Interviewer: Which residue stands out at this site on the bacterial YkgJ family cysteine cluster protein?

Designer: A loop tyrosine, just past a pair of prolines, which the starting minibinder meets with both a helix and its tail. All the structures and shifts in binding here come from computation, not experiment.

Interviewer: The target sequence is MPPPRPPTDAPSESPPREWFDEPDRDTGETGLRFGCTLCGNCCSGPPGYVLFTEAEGRAIAGRLGITEAEFLERFTEDTHHGRSIIDIDTGRGYDCVFLDRTTMPGKAVCSIYEDRPEQCRTWPFWNKLLRSRDDWVRAKATCPGLDQGRHYTPVEIRVIRSGGTPDD

The starting binder is QPNFTEEELEEALATLPPEFRQDLRRLAEFVARGEGLPQTIIRLAERLRNRNKDNPILRRFLDKIESSPFFRRAKAEYEEEDLEEHFR

The two are predicted to dock like this:
């Protein structure tokens, strides 16, 4: 069977739809909302991996006012995934070494926020959260900023998921 | 029942700097109870080995832990997960 003709219908011009392309039944919006509440939950909890590129490591070292070698020695460790930023045992779980719970009472702030690795910058628009609406909803237990704050269009979400900048 | 004794655990704990003793206790408890996320199990074992490479008593204990049926199932599940599941 031949494919549908593009000039007569919008469907042949549209990419395959994902669940966040559909207007929300309650709000009518496509896309998703997110705004960081400085809860610190994405930077704490069970031990995990925070991977970074060489360029990202240099940027972090520059922010900290130290050499790249010094950054690697003090703030990272080898793992089977490559080098990961280290964490701190808090007694009830683990915090990323850059998670600051003291400067702003009642909040938890990444001390290298502007130079975060892509992994951290792209949260919450990861493949695993975007796989289904149910996955997104389950992530709200960890991230109270989901469904609040700034609106992101489906195109912006796909750009971020791929590691890009949404303003482009 | 765990595949290690309390004496074996205490012997390994005695070889560790304080900062790693809680990691080992947590790992041993997870294995003894058959509970815990695969990511947590694997990460704790990896950290203990990598930060204590010249510790044969710890290495021997971890070899025993890692041979347990629970740990082997957790590792198999971990290896089937996408990389994002391992991210913080």
């Amino acid at each position: 069977m031949p494919p549908p003709r593009p000039p007569t219908d919008a469907p042949s011009e549209s990419p395959p739809r994902e669940w966040f392309d559909e207007p929300d039944r309650d709000t009518g919006e496509t896309g998703l909302r997110f705004g960081c509440t400085l809860c610190g939950n994405c930077c704490s909890g069970p031990p995990g991996y925070v991977l970074f590129t060489e360029a990202e490591g240099r940027a972090i070292a520059g922010r900290l006012g130290i050499t790249e070698a010094e950054f690697l020695e003090r703030f990272t460790e080898d793992t089977h995934h490559g080098r990961s930023i280290i964490d701190i045992d808090t007694g009830r779980g683990y915090d990323c070494v850059f998670l600051d719970r003291t400067t702003m009472p009642g909040k938890a702030v990444c001390s290298i926020y502007e130079d975060r690795p892509e992994q951290c910058r792209t949260w919450p628009f990861w493949n695993k959260l975007l796989r289904s609406r149910d996955d997104w909803v389950r992530a709200k237990a960890t991230c109270p900023g989901l469904d609040q704050g700034r609106h992101y269009t489906p195109v912006e979400i796909r750009v971020i998921r791929s590691g890009g900048t949404p303003d482009d | 029942q765990p595949n290690f004794t309390e004496e074996e655990l205490e012997e390994a704990l005695a070889t560790l700097p304080p900062e790693f003793r809680q990691d080992l206790r947590r790992l041993a408890e997870f294995v003894a109870r058959g509970e815990g996320l695969p990511q947590t199990i694997i990460r704790l074992a990896e950290r203990l080995r990598n930060r204590n490479k010249d510790n044969p008593i710890l290495r021997r204990f971890l070899d025993k832990i890692e041979s347990s049926p629970f740990f082997r199932r957790a590792k198999a599940e971990y290896e089937e997960e996408d990389l994002e599941e391992h991210f913080r």

That tyrosine is the target's Tyr49. What about the first trial, E46K/R47F?

Designer: In the binder's third helix, Glu46 hydrogen-bonds to target Tyr49 and His80, while Arg47 forms a salt bridge with target Asp87. The pair brings a large predicted loss, and no reliable pose emerges. Reversing one charge and erasing another probably disrupts this polar patch.

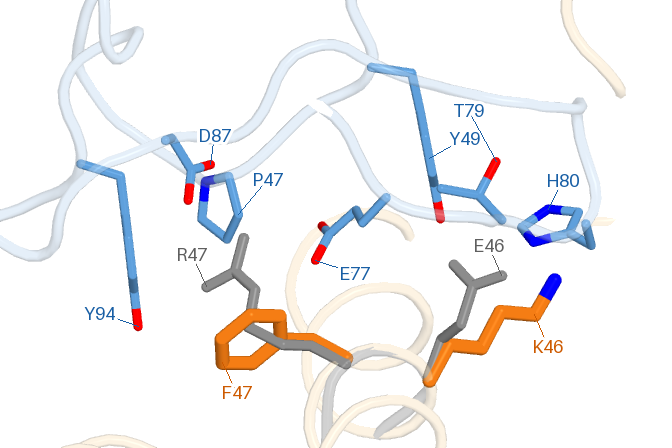
E46K/R47F overlaid on the earlier pose near target Tyr49, His80 and Asp87, with old side chains gray, new ones orange and target residues blue. The close-ups each come from a single predicted structure, whose polar contacts are dashed; the discussion ignores those that don't recur across predictions.

Interviewer: And L44D/R47M?

Designer: Leu44, in the same helix, rests on target Pro47, and Arg47 pairs with target Asp87. This is predicted to be severely damaging, leaving the binder's placement uncertain. Aspartate is a poor partner for a proline ring and methionine cannot form a salt bridge, so either could be responsible.

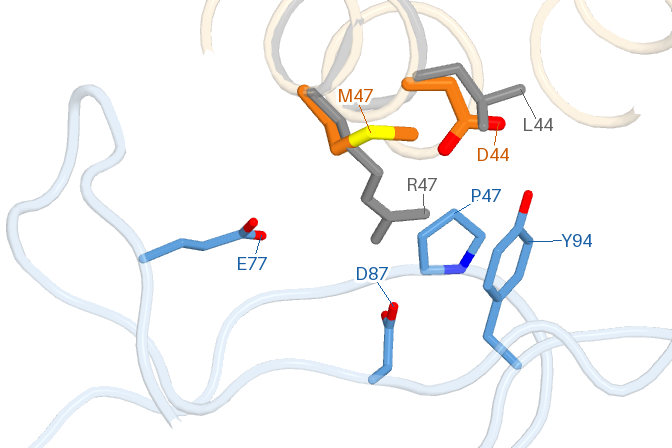
L44D/R47M overlaid on the earlier pose, by target Pro47 and Asp87.

Interviewer: What does L37K/L83F do?

Designer: Both are loop positions: Leu37 grazes target Pro46, and Leu83, in the tail, lies against target His81. The variant is inferior by the score. Lys37 finds no lasting partner. Phe83 reaches target Leu51 and Pro166 as well as His81, but binder Phe87 loses Leu51, so the two rings may compete for space.

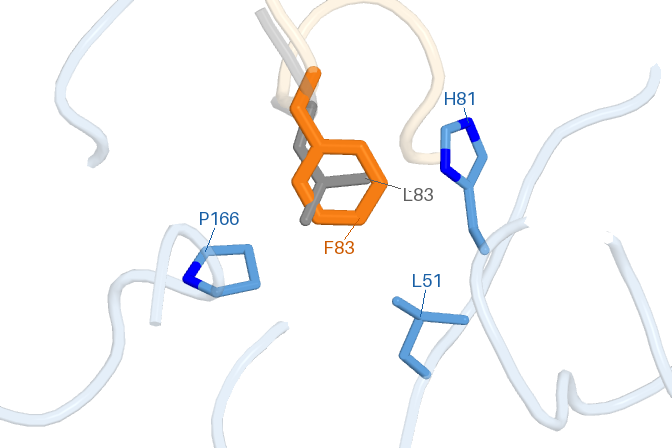
L83F with target Leu51, His81 and Pro166.

Interviewer: How about R47H/E84L?

Designer: Arg47 has its salt bridge, and the tail's Glu84 lies on target Trp126 while hydrogen-bonding to target Asn127 and the Lys128 backbone. The predicted effect is strongly negative, with no dependable pose. Histidine is shorter than arginine and mostly neutral, and leucine's side chain makes no hydrogen bonds, so two polar anchors may fail together.

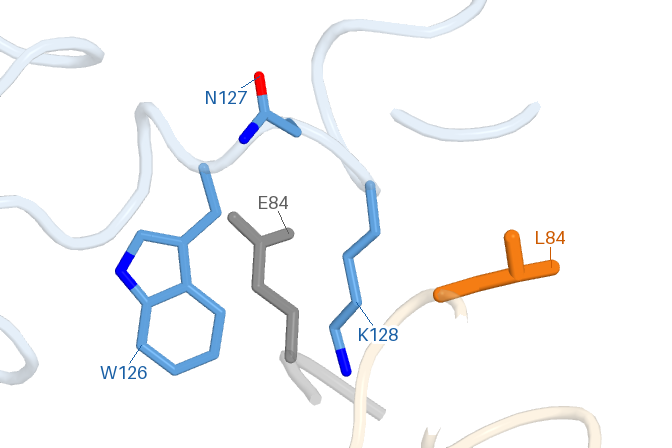
E84L overlaid on the earlier pose, beside target Trp126, Asn127 and Lys128.

Interviewer: What happens with Q22R/F87L?

Designer: Gln22, in the second helix, only brushes target Asp89 and Gly91. Phe87 sits against target Leu51, Gln119 and Trp126. The pair is predicted to be advantageous and becomes the incumbent. Arg22 forms a salt bridge with Asp89, while Leu87 keeps all three neighbors and adds target Tyr49. A complementary charge and a more compact hydrophobic group could both help, though their shares cannot be separated.

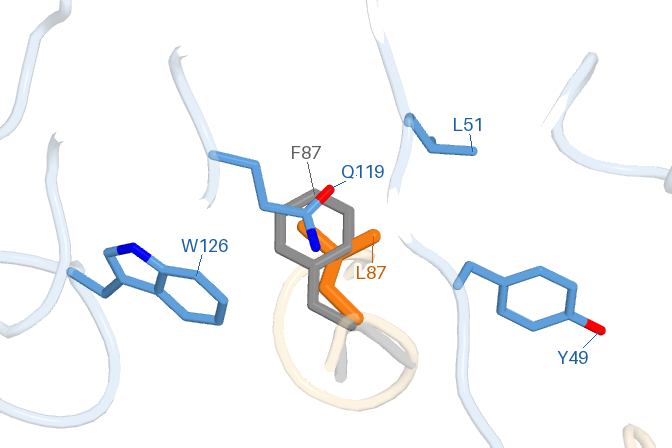
F87L among target Tyr49, Leu51, Gln119 and Trp126.

Interviewer: On that background, what of N50H/R51L?

Designer: In the third helix, Asn50 hydrogen-bonds to the backbone of target Asp78, and Arg51 bridges target Glu77 and Asp87. The result is a predicted loss. His50 touches Asp78 without the hydrogen bond, and Leu51 hardly reaches Glu77. This acidic strand surface seems to prefer polar bonds to simple contact.

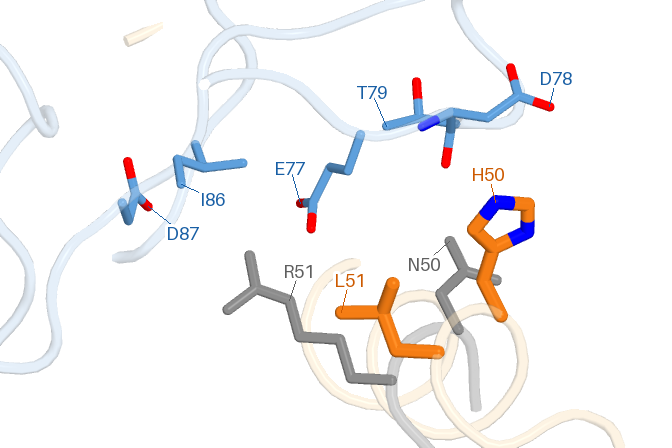
N50H/R51L facing target Glu77, Asp78 and Asp87.

Interviewer: And R22L/R47V?

Designer: Arg22 pairs with target Asp89, and Arg47 pairs with target Asp87 while leaning on target Tyr94. By the score, this variant is far inferior. Leu22 makes no consistent contact and Val47 merely skims target Glu77. The loss of two salt bridges is the likely explanation.

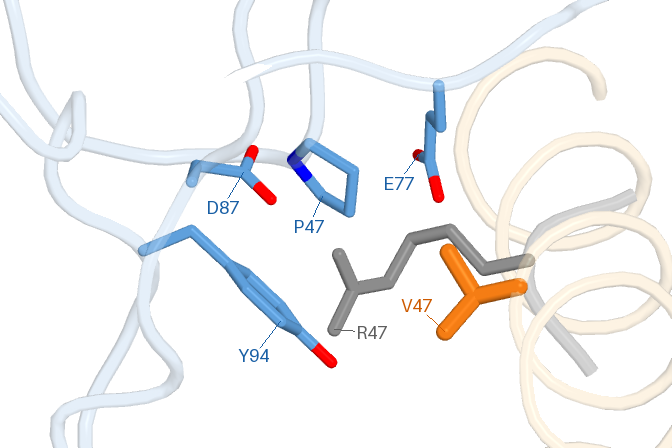
R47V with target Glu77, Asp87 and Tyr94.

Interviewer: What about H86Y/L87R, in the tail?

Designer: His86 pairs backbone to backbone with target Tyr49 and hydrogen-bonds to target His81. Leu87 fills the patch between target Tyr49, Leu51, Gln119 and Trp126. A large predicted loss follows, and the pose is unresolved. Arginine brings charge to a mostly hydrophobic spot, and tyrosine may be too bulky for the histidine's place.

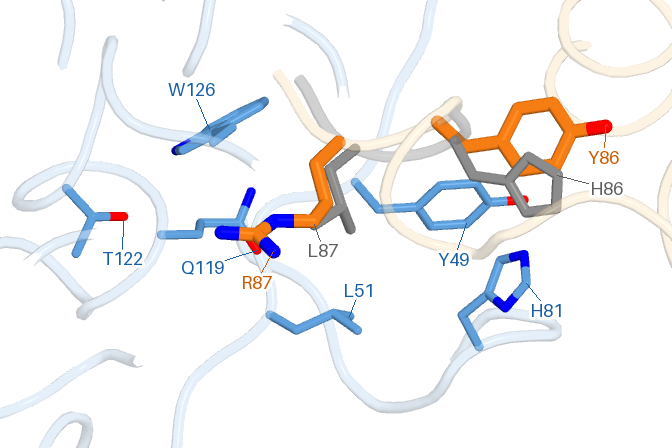
H86Y/L87R near target Tyr49, Leu51, His81 and Trp126.

Interviewer: How does R26L/E46D fare?

Designer: Arg26, in the second helix, bonds to target Asp89, Gly91 and Tyr94. Glu46 bonds to target Tyr49 and His80. The predicted effect is sharply negative. Leu26 keeps only a faint touch on Tyr94, and Asp46 holds Tyr49 but loses His80. Aspartate preserves the charge but is one carbon shorter, so reach may matter, although the missing arginine could also account for the result.

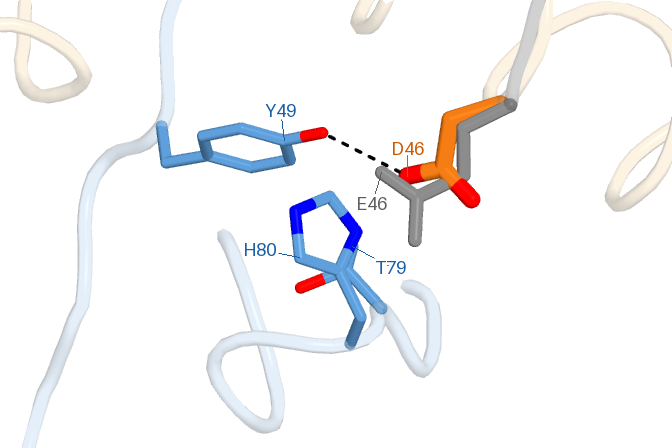
E46D beside target Tyr49, Thr79 and His80.

Interviewer: What comes of D23S/R88K?

Designer: Asp23, in the second helix, hydrogen-bonds to target Tyr94 but sits close to the like charge of target Asp89. Arg88, the binder's last residue, lies on target Cys43 and Val50 and forms a salt bridge with target Asp87. This is a predicted gain, and the pair joins the incumbent. Ser23 hydrogen-bonds to both Asp89 and Tyr94, plausibly relieving repulsion. Lys88 gives up the salt bridge but stays on Cys43 and Val50, bonding to the backbones of target Pro46, Tyr49 and Tyr94. Neither change can be credited alone.

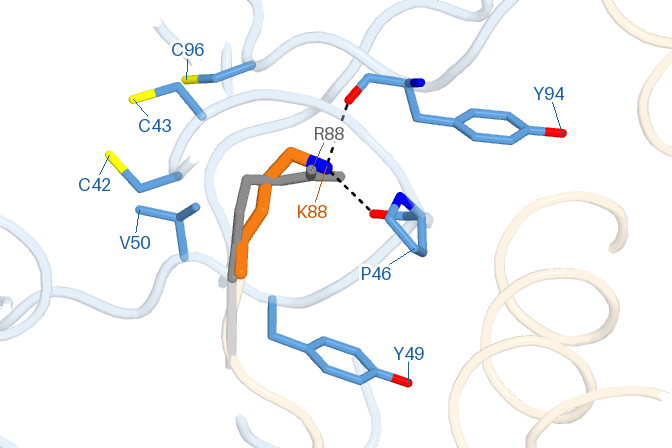
R88K among target Cys43, Pro46, Tyr49, Val50 and Tyr94.

Interviewer: And L44Y/L87W?

Designer: Leu44 contacts target Pro47 and Tyr94, and Leu87 occupies its patch by target Trp126. Enlarging both is predicted to be very damaging. Tyr44 retains the same partners, but Trp87 loses target Tyr49 and Leu51, and several contacts from the binder's helices vanish. The larger rings may prevent the binder from seating closely.

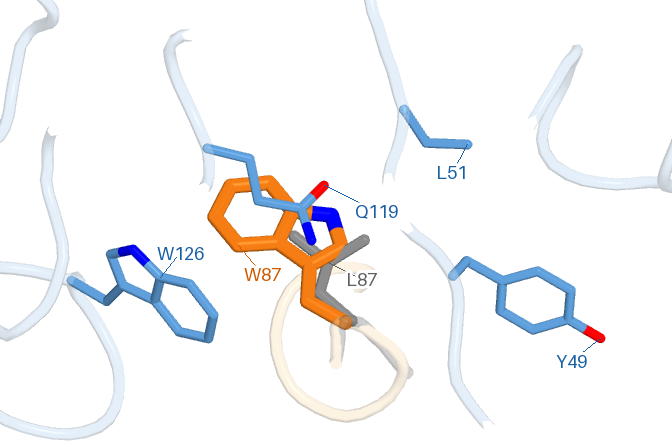
L87W with target Tyr49, Leu51, Gln119 and Trp126.

Interviewer: What about L44V/R47N?

Designer: Leu44 spans target Pro47 and Tyr94, while Arg47 holds target Asp87 by both side chain and backbone. The variant is much inferior by the score. Val44 loses Pro47, Asn47 scarcely meets the acids, and binder Arg51 loses both its salt bridges. A few contacts appear elsewhere, but apparently they cannot make up for the shortened side chains.

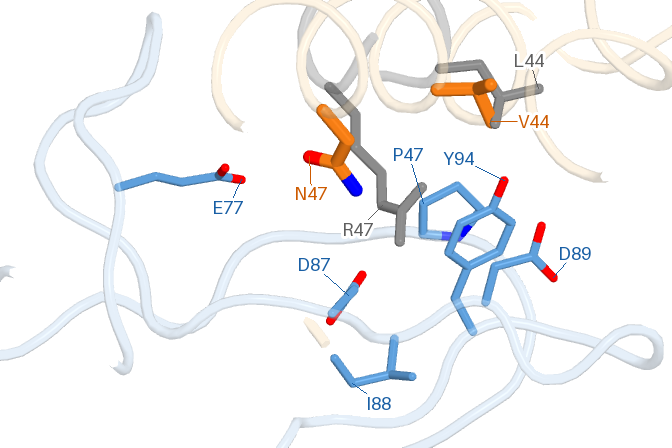
L44V/R47N near target Pro47, Glu77, Asp87 and Tyr94.

Interviewer: How does N50F/R51K compare?

Designer: Asn50 bonds to the target's Asp78 backbone, and Arg51 engages target Glu77, Ile86 and Asp87. The predicted loss is large. Phe50 rests on Asp78 and target Thr79 with no hydrogen bond, and Lys51 keeps only Glu77. Arginine's broad, branched tip may be what lets one residue span two acids.

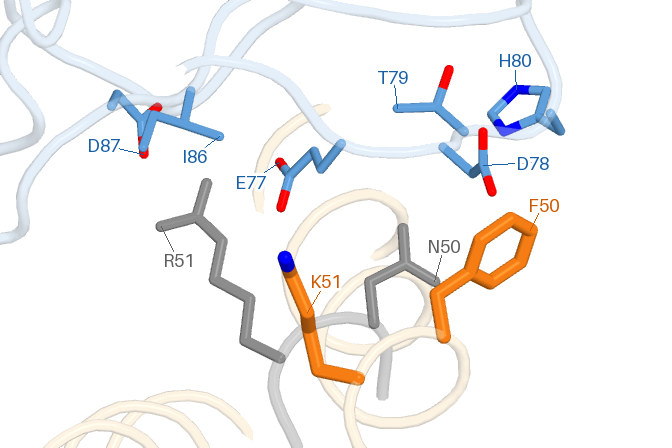
N50F/R51K facing target Glu77, Asp78, Thr79 and Asp87.

Interviewer: And E85S/K88A?

Designer: Glu85 now has only a glancing contact with target Lys128, whereas Lys88 is lodged among target Cys43, Gly48 and Val50. The predicted effect is heavily negative. Ser85 is just as peripheral. Ala88 keeps Gly48 and the backbone pairing with target Tyr49, but loses Cys43, Val50 and two hydrogen bonds. That points toward the lysine, without isolating it.

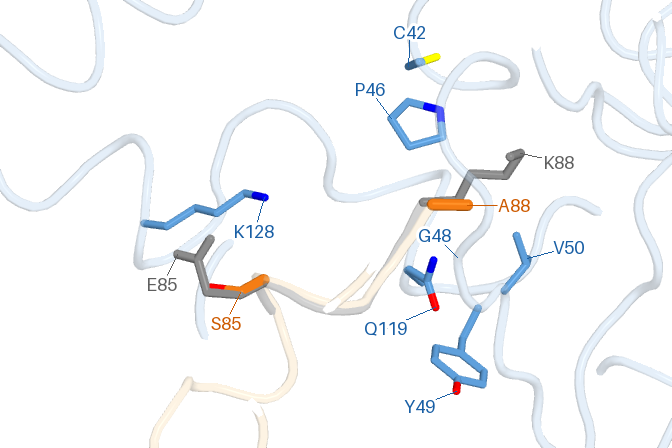
E85S/K88A with target Gly48, Tyr49, Val50 and Lys128.

Interviewer: What does E85D/L87E do?

Designer: Glu85 is at the fringe near target Lys128, and Leu87 nestles against target Leu51 and Trp126. These changes are predicted to be highly damaging, and no trustworthy pose remains. Pushing a carboxylate into that hydrophobic patch is the likelier cause, since it means stripping water from a charge.

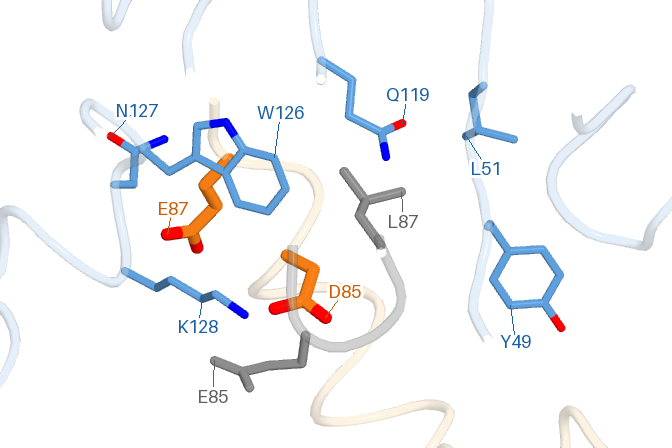
E85D/L87E overlaid on the earlier pose, near target Leu51, Trp126 and Lys128.

Interviewer: How about E84P/L87P?

Designer: Glu84 bonds to target Asn127 and Lys128, and Leu87 covers the patch beside them. This one is far inferior by the score. Pro84 has no stable partner, and Pro87 only grazes target Tyr49, Gln119 and Trp126. Proline restricts the backbone and lacks an amide hydrogen, which probably stops the tail from following the surface.

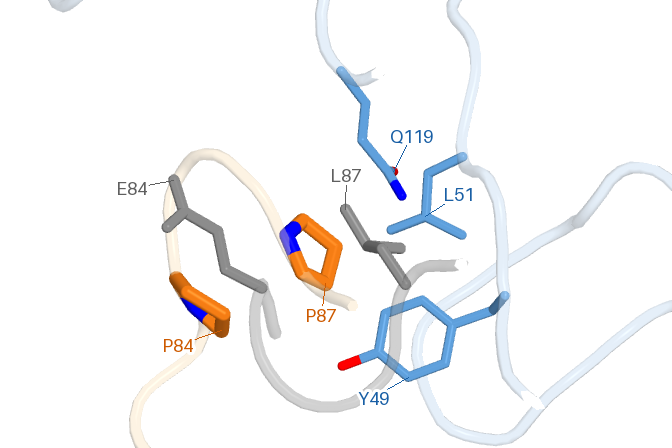
E84P/L87P, with the old binder overlaid on the new pose, near target Tyr49, Leu51 and Gln119.

Interviewer: And R26H/H86R?

Designer: Arg26 hydrogen-bonds to target Tyr94, and His86 contacts target Tyr49 and His81. The outcome is a large predicted loss, with no settled placement. Histidine may fall short of Tyr94, and arginine may fit poorly where a compact ring sits, but without a pose both ideas are conjecture.

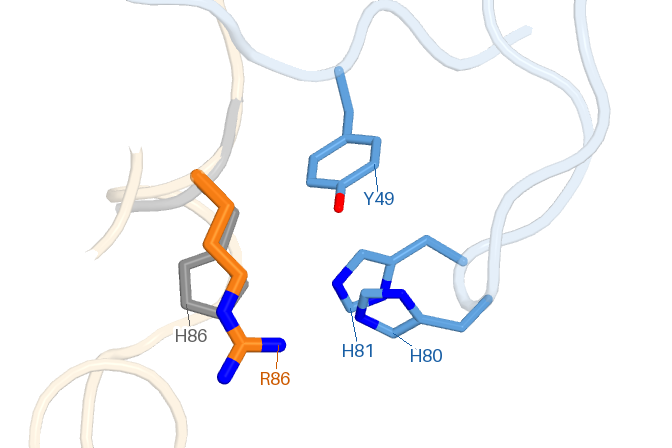
H86R beside target Tyr49, His80 and His81.

Interviewer: Which design is best overall?

Designer: The incumbent carrying Q22R/D23S/F87L/R88K. It is far superior to the start by the score, and its interface is predicted with confidence.

Its sequence is QPNFTEEELEEALATLPPEFRRSLRRLAEFVARGEGLPQTIIRLAERLRNRNKDNPILRRFLDKIESSPFFRRAKAEYEEEDLEEHLK

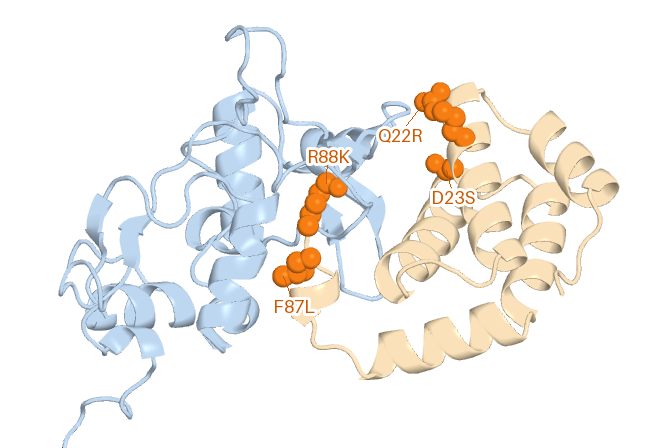
The whole final complex, target pale blue and binder pale orange, with side chains that differ from the start as orange spheres.

Interviewer: So what does this target want from a binder?

Designer: The predictions favor long, positive side chains facing the target's acids: Arg22 for Asp89, and Arg47 and Arg51 for Asp87 and Glu77. Near these they favor a small, neutral hydrogen-bonding residue at binder position 23, Arg26 reaching target Tyr94, and Leu44 lying across target Pro47 and Tyr94. Glu46 and Asn50 supply hydrogen bonds to the target's Tyr49, His80 and Asp78.

In the tail, they favor Glu84 by target Asn127, His86 and Lys88 pairing with the backbone of target Tyr49, and a medium-sized hydrophobic residue, leucine, at 87. They disfavor charge, proline or tryptophan at 87, a truncated side chain at 88, and shorter or neutral replacements for the arginines. Every trial alters two positions, so each of these preferences is an inference from paired changes.